User: The target is a DB domain-containing protein (a domain of unknown function) from Strongyloides: MGIEGKYNKKLYNWQCSGPRFKNIPSQNDISSNCMRWQYSNILGCCKVYNKCENNQNNLLKYGIGDMVIFCNKKYIQCMENTLYWEINDRCEKIVADFIKNFRKNQSVN
The starting minibinder is: VTPAQERDMQAQLALALAGAQELNERELDINIRYARSKAEKVRDRDPLKHRHALGVAEILIEVRRELRASGGRPSQ

Modelled complex:
């Protein structure tokens, strides 16, 4: 309850919300198991997806269906790179859970 | 190992150095163990990842040394 010291910088770029990110690991799970730079990379990959999805040029180029496929691929590539450089097995599981749940939430071919 | 892969590794080490400055001693200890364990797991399988994991461990150890020297505890 008196944990205001835990509302630190790790909450500042939360981008992993909405139906595309259902059943993701909690922010506390991420901060407890990942180094700060990997925490930032996880949030950065969510931002990559959101920017991709909101980019008008992608909508014009691909249309809605193909845009979703393209943006899903961009997110997965971002997260796979994050996973590769992780040195902490507990954080690896967090990143892997993000990837797994993202695939479940985004109808995969 | 390609030059692009080497640059990627060096960028990741720079990020680890910056991130390590924000860790307390307990967090440093935990992550040193993880980095060493990862390095051993990939030693014969992935030379680039092995070098990266060792580099992260060395960074964290040096940051811990500096933290202890700079006033983690009164020495006298």
């Amino acid at each position: 309850m008196g944990i205001e010291g835990k509302y630190n910088k790790k909450l500042y770029n939360w981008q992993c919300s909405g139906p595309r990110f259902k059943n993701i690991p909690s922010q506390n799970d991420i901060s407890s198991n990942c180094m700060r730079w990997q925490y930032s990379n996880i949030l950065g990959c969510c931002k990559v997806y959101n920017k991709c999805e909101n980019n008008q040029n992608n909508l014009l180029k691909y249309g809605i269906g193909d845009m979703v496929i393209f943006c899903n691929k961009k997110y997965i590539q971002c997260m796979e790179n994050t996973l590769y450089w992780e040195i902490n097995d507990r954080c690896e599981k967090i990143v892997a859970d993000f990837i797994k749940n993202f695939r479940k939430n985004q109808s995969v071919n | 190992v390609t030059p692009a892969q080497e640059r990627d590794m060096q960028a990741q080490l720079a990020l680890a150095l910056a991130g390590a400055q924000e860790l307390n001693e307990r967090e440093l200890d935990i992550n040193i163990r993880y980095a060493r364990s990862k390095a051993e797991k990939v030693r014969d399988r992935d030379p680039l990842k092995h070098r990266h994991a060792l580099g992260v461990a060395e960074i964290l150890i040096e940051v811990r040394r500096e933290l202890r020297a700079s006033g983690g505890r009164p020495s006298q």
Where do they meet?

Advisor: Binder helices 1 and 3 flank target Trp85. Helix 1 also reaches target Arg36 and Trp37, while helix 2 meets target Met35, Ile87 and the acidic Asp89 and Glu92. All structures and effects here come from comparing computed models, not from measurement.

User: Starting from that baseline, what about p.Glu22Val in helix 1, p.Asp46Val in a loop and p.Lys49Arg in helix 3?

Advisor: Predicted binding is essentially unchanged, so the baseline stays. The valines give up a salt bridge to target Arg36 and a hydrogen bond to target Tyr84, while Arg49, like the lysine, bonds to Tyr84's backbone. The contacts don't explain why those losses cost so little.

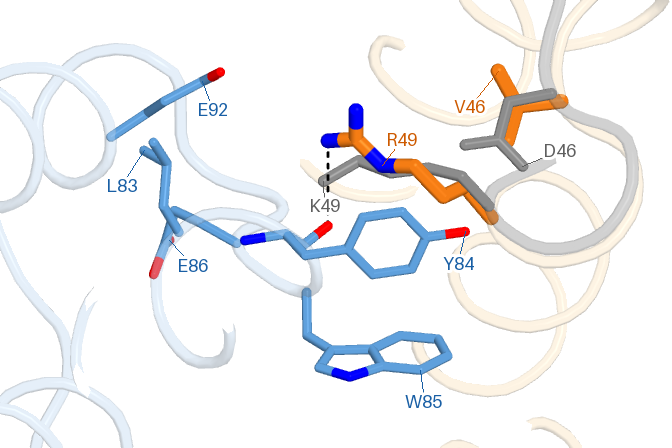
Substitutions p.Lys49Arg and p.Asp46Val near target Tyr84 and Glu86, with old side chains gray, new ones orange and target residues blue. Only one of the repeated predictions is pictured each time, with dashes for its possible hydrogen bonds; the text follows the consensus of the predictions, so the two can differ.

User: And p.Ile30Gly, p.Asn31Thr and p.Tyr34Ile, all in helix 2?

Advisor: This is a better predicted binder and becomes the baseline. Position 30 has no lasting contact either way, Thr31 keeps target Met35, and Ile34 keeps target Ile87 and Asn88. Compact branched side chains may suit this largely nonpolar patch, though no substitution can be credited alone.

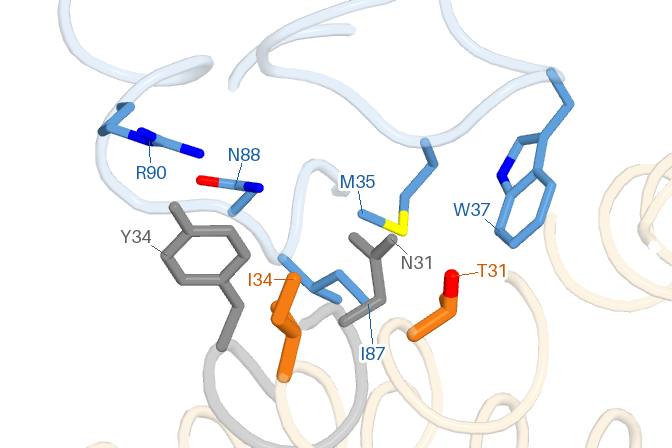
Substitutions p.Tyr34Ile and p.Asn31Thr beside target Met35, Ile87 and Asn88.

User: What about p.Asp8Trp in helix 1, with p.Asp46Val and p.Lys49Tyr?

Advisor: They are predicted to impair binding severely, leaving no reliable placement. In the baseline, Asp8 rests against target Trp85, and Asp46 and Lys49 meet target Tyr84. Two new aromatic rings may crowd that region.

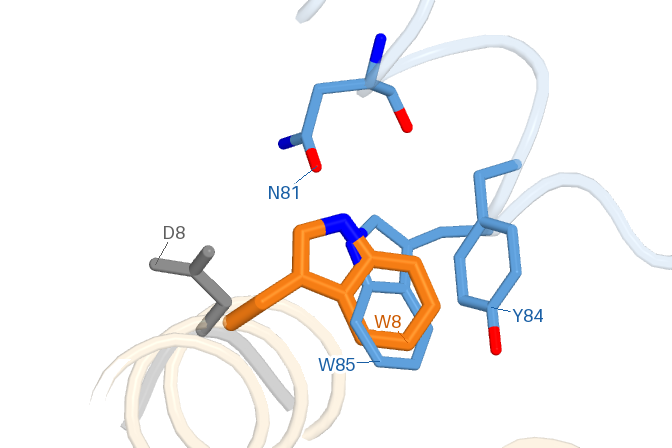
Substitution p.Asp8Trp, overlaid on the earlier pose, near target Asn81, Tyr84 and Trp85.

User: And p.Asp8Glu with the loop substitutions p.Leu23Ile and p.Asp46Ser?

Advisor: Expect a much weaker binder, with an uncertain pose. The original residues touch target Trp85, Arg36 and Tyr84, respectively. These modest changes in length and branching may disturb the fit, but the cause is unresolved.

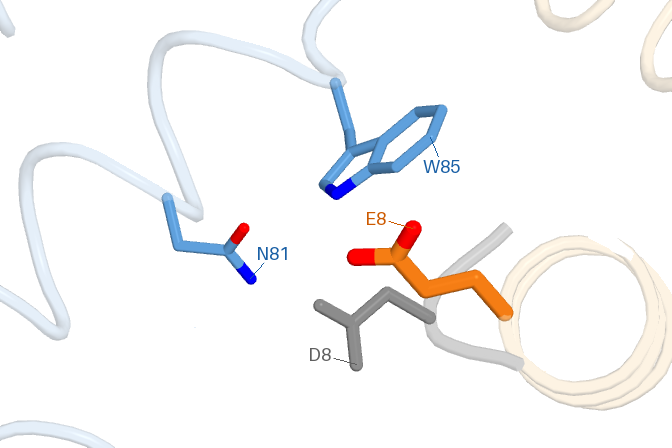
Substitution p.Asp8Glu, overlaid on the earlier pose, beside target Asn81 and Trp85.

User: What do p.Asp8Asn, p.Ala16Val and p.Gln21Lys do in helix 1?

Advisor: They are predicted to improve binding, and carry forward into the baseline. Asn8 keeps aspartate's packing on target Trp85 and adds hydrogen bonds to it and target Asn81, plausibly because an amide can donate as well as accept. Val16 offers target Trp37 more nonpolar surface, and binder Leu23 and Thr31 now reach that ring too. Position 21 stays clear of the target. The gain belongs to the set.

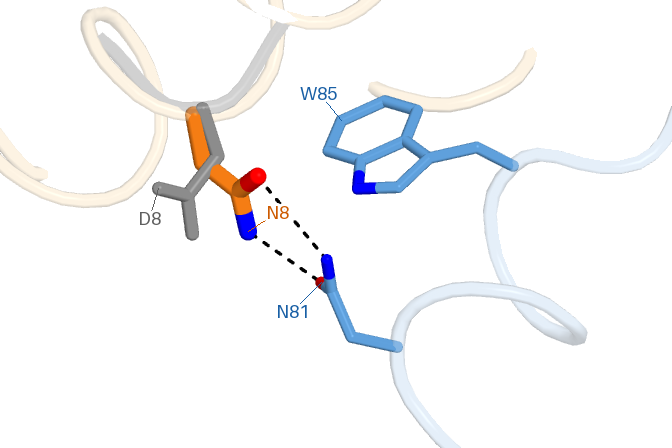
Substitution p.Asp8Asn beside target Asn81 and Trp85.

User: How about p.Gln12Leu and p.Ala20Val in helix 1, with p.Lys41Ile in helix 2?

Advisor: The result is a far poorer predicted binder that finds no dependable pose. Nonpolar replacements cannot reproduce Gln12's hydrogen bond to target Asn41 or Lys41's salt bridge to target Asp89, which may explain it. Ala20 only grazes target Trp37.

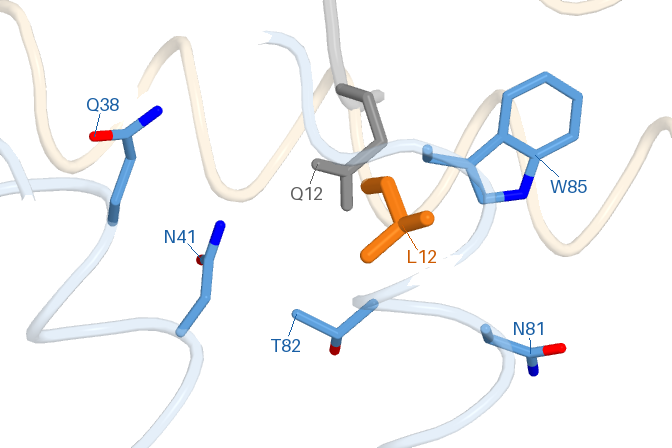
Substitution p.Gln12Leu near target Gln38, Asn41 and Trp85.

User: And p.Gln12Asn, p.Gly19Ile and p.Glu22Asp, along helix 1?

Advisor: This is expected to be a weaker binder. Ile19 adds packing on target Arg36 and Trp37, but Asn12 loses the bond to target Asn41, and Asp22 trades the Arg36 salt bridge for a backbone hydrogen bond. The shorter side chains may lack reach.

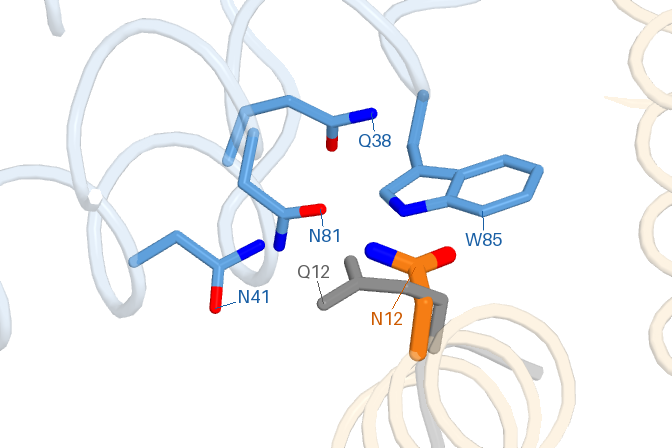
Substitution p.Gln12Asn near target Asn41 and Trp85.

User: What if p.Glu22Asp comes with p.Thr31Ala and p.Asp46Leu?

Advisor: That combination is predicted to impair binding. Asp22 holds the salt bridge this time, but Ala31 loses target Trp37 and scarcely reaches Met35, while Leu46 drops the bond to target Tyr84. Alanine is probably too small for its spot.

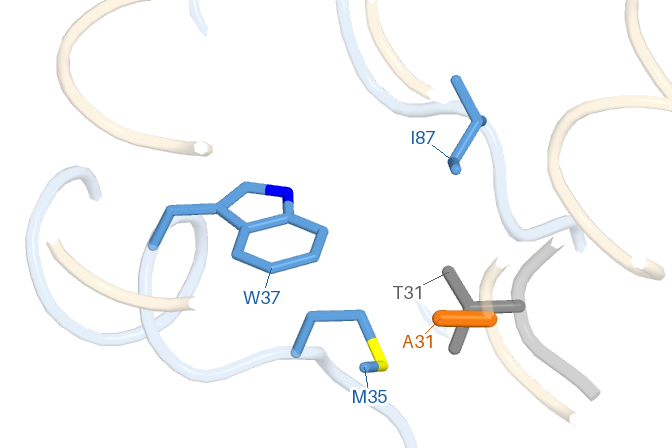
Substitution p.Thr31Ala near target Met35 and Trp37.

User: What about p.Met9Tyr and p.Glu22Gln in helix 1, plus p.Leu48Val in helix 3?

Advisor: Together they make a poorer predicted binder. Tyr9 and Val48 still lie against target Trp85, but neutral Gln22 cannot form the salt bridge. Binder Leu23 and Thr31 also lose target Trp37, although binder Val56 gains it, suggesting a shifted fit.

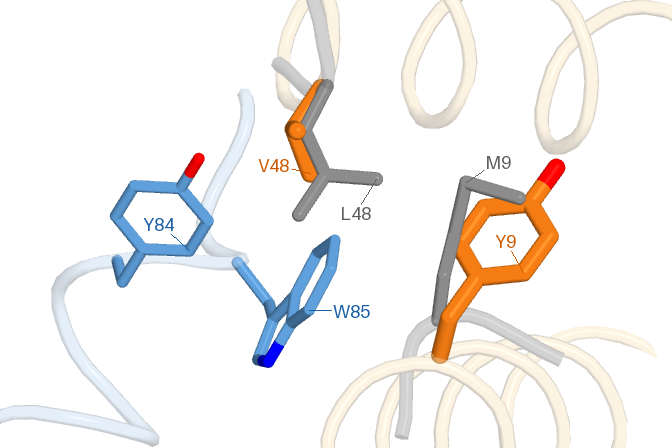
Substitutions p.Leu48Val and p.Met9Tyr beside target Tyr84 and Trp85.

User: And p.Asp46Thr, with p.Lys49Arg and p.Leu60Met in helix 3?

Advisor: A weaker binder is expected. Arg49 adds a bond to target Tyr84's backbone and Met60 packs more fully on target Trp37, yet Thr46 loses its hold on Tyr84. That loss is an uncertain explanation, since the first step tolerates it.

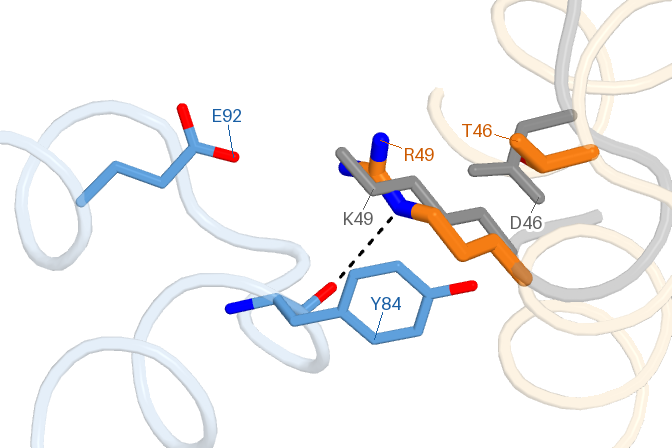
Substitutions p.Lys49Arg and p.Asp46Thr near target Tyr84.

User: How does p.Leu15Pro in helix 1 fare with p.Lys49His and p.Leu60Phe?

Advisor: The set is predicted to impair binding drastically, and no trustworthy pose emerges. Both leucines only brush target Trp37, and Lys49 lies against target Tyr84. Proline lacks the backbone hydrogen a helix needs, so it may distort helix 1.

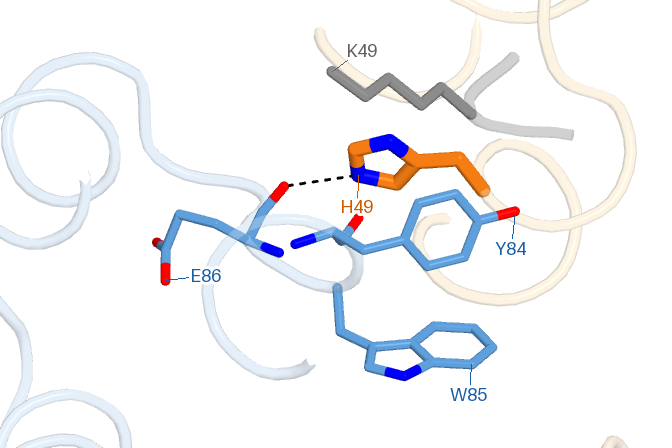
Substitution p.Lys49His near target Tyr84, Trp85 and Glu86.

User: What about p.Glu22Asp, p.Leu23Glu and p.Lys41Gln?

Advisor: This is a poorer predicted binder. Glu23 takes over the salt bridge to target Arg36 but gives up leucine's packing on target Trp37. Gln41 loses target Asp89, which binder Lys38 picks up. With both bridges replaced, the lost nonpolar contact is a plausible cause.

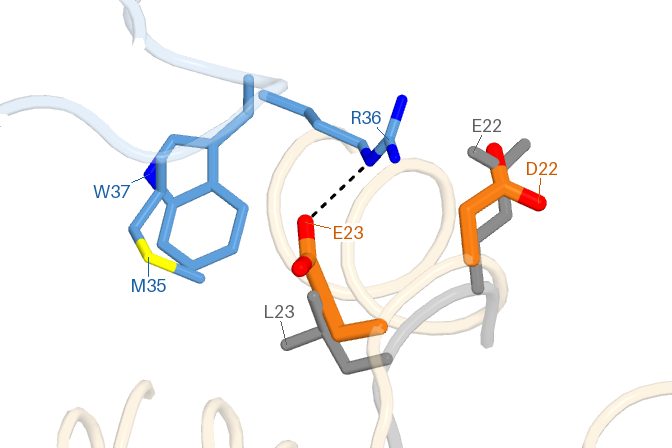
Substitutions p.Leu23Glu and p.Glu22Asp near target Met35, Arg36 and Trp37.

User: And p.Met9Glu, p.Gln12Leu and p.Val16Ala in helix 1?

Advisor: These are expected to give a much weaker binder. All three positions still touch their target tryptophans, but the bond to target Asn41 disappears, as does packing by binder Asn8 on Trp85 and Leu23 on Trp37. A charge against Trp85 and a smaller residue against Trp37 may both hurt.

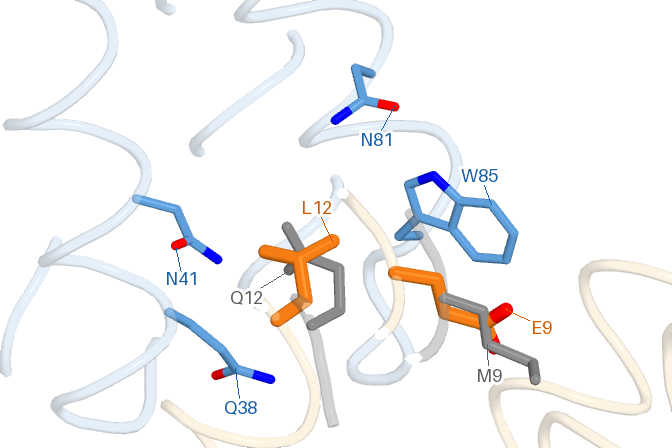
Substitutions p.Gln12Leu and p.Met9Glu near target Asn41 and Trp85.

User: What happens with p.Val16Leu, p.Leu23Val and p.Thr31Val?

Advisor: They are predicted to impair binding. Leu16 and Val31 keep their predecessors' contacts, whereas Val23 loses target Trp37 and only skims Met35. Valine seems too short at that loop position.

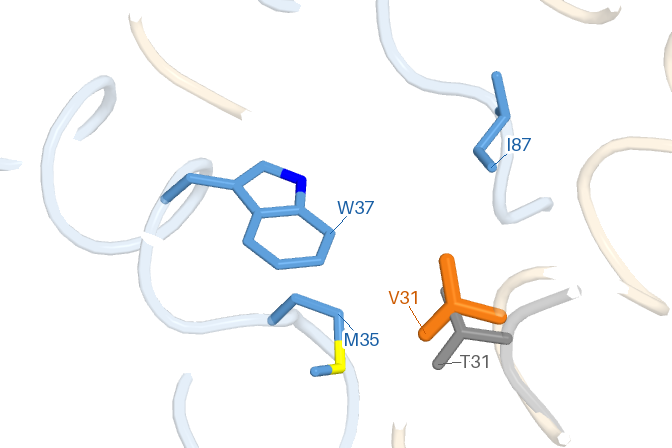
Substitution p.Thr31Val beside target Met35 and Trp37.

User: How about p.Ala35Asp and p.Lys38Met in helix 2, with p.Leu60Ala?

Advisor: The variant is a far poorer predicted binder, without a settled pose. Ala35 sits at the edge of target Ile87, and Lys38 packs there while pairing with target Glu92. Adding an acid and removing a positive charge near the target's acidic patch is probably unfavorable. Alanine also shortens position 60, which only grazes target Trp37.

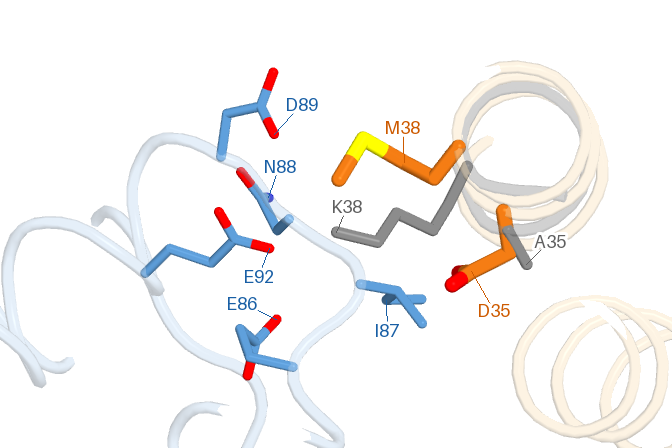
Substitutions p.Lys38Met and p.Ala35Asp, overlaid on the earlier pose, near target Ile87, Asp89 and Glu92.

User: And p.Val16Leu, p.Ala20His and p.Leu23Met?

Advisor: Expect a much weaker binder. Leu16 stays on target Trp37, but His20 makes no lasting contact, and Met23 loses target Met35 and hardly reaches Trp37. Binder Glu22 and Glu27 gain polar contacts with target Arg36, which apparently cannot offset the looser packing.

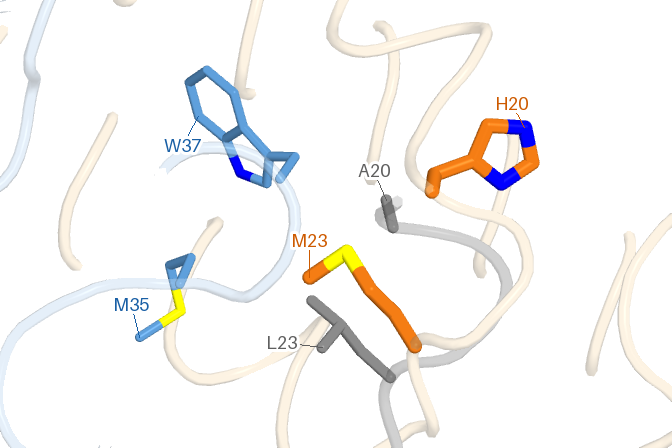
Substitutions p.Leu23Met and p.Ala20His near target Met35 and Trp37.

User: Which design comes out best overall?

Advisor: The baseline from the fifth step is expected to be a far stronger binder than the start. It carries p.Asp8Asn, p.Ala16Val, p.Gln21Lys, p.Ile30Gly, p.Asn31Thr and p.Tyr34Ile, and its interface is modelled with confidence.
Its sequence is: VTPAQERNMQAQLALVLAGAKELNERELDGTIRIARSKAEKVRDRDPLKHRHALGVAEILIEVRRELRASGGRPSQ

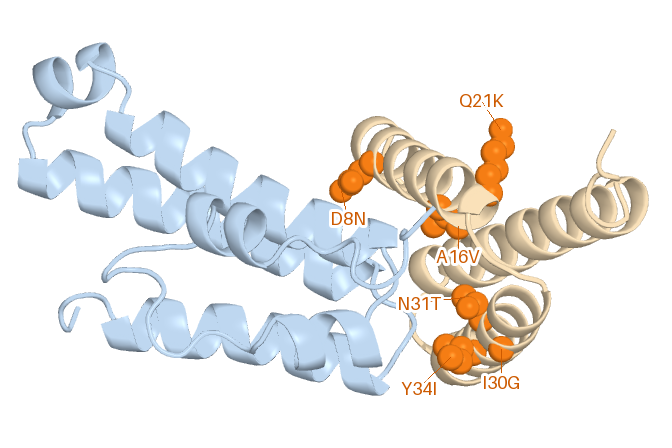
The whole final complex, with the target pale blue, the binder pale orange and side chains that differ from the start as orange spheres.

User: What does this target want from a binder?

Advisor: The predictions favor close packing around two target tryptophans. Trp85 takes binder Met9, Leu48 and His52, along with the amides Asn8 and Gln12, which hydrogen-bond to target Asn81 and Asn41, respectively. Trp37 takes medium-sized, mostly nonpolar side chains: binder Val16, Leu23 and Thr31, the last two also covering target Met35.

Binder Ile34 packs on target Ile87, and Lys38 and Lys41 supply positive charge opposite target Glu92 and Asp89. Binder Glu22 pairs with target Arg36, and Asp46 and Lys49 meet target Tyr84, though these three appear more negotiable.

Because every step combines substitutions, the cautions are inferences. The predictions disfavor replacing binder Gln12 or Leu23, shrinking Thr31, enlarging Ala20, putting proline in helix 1, or removing positive charge opposite the target's acidic patch.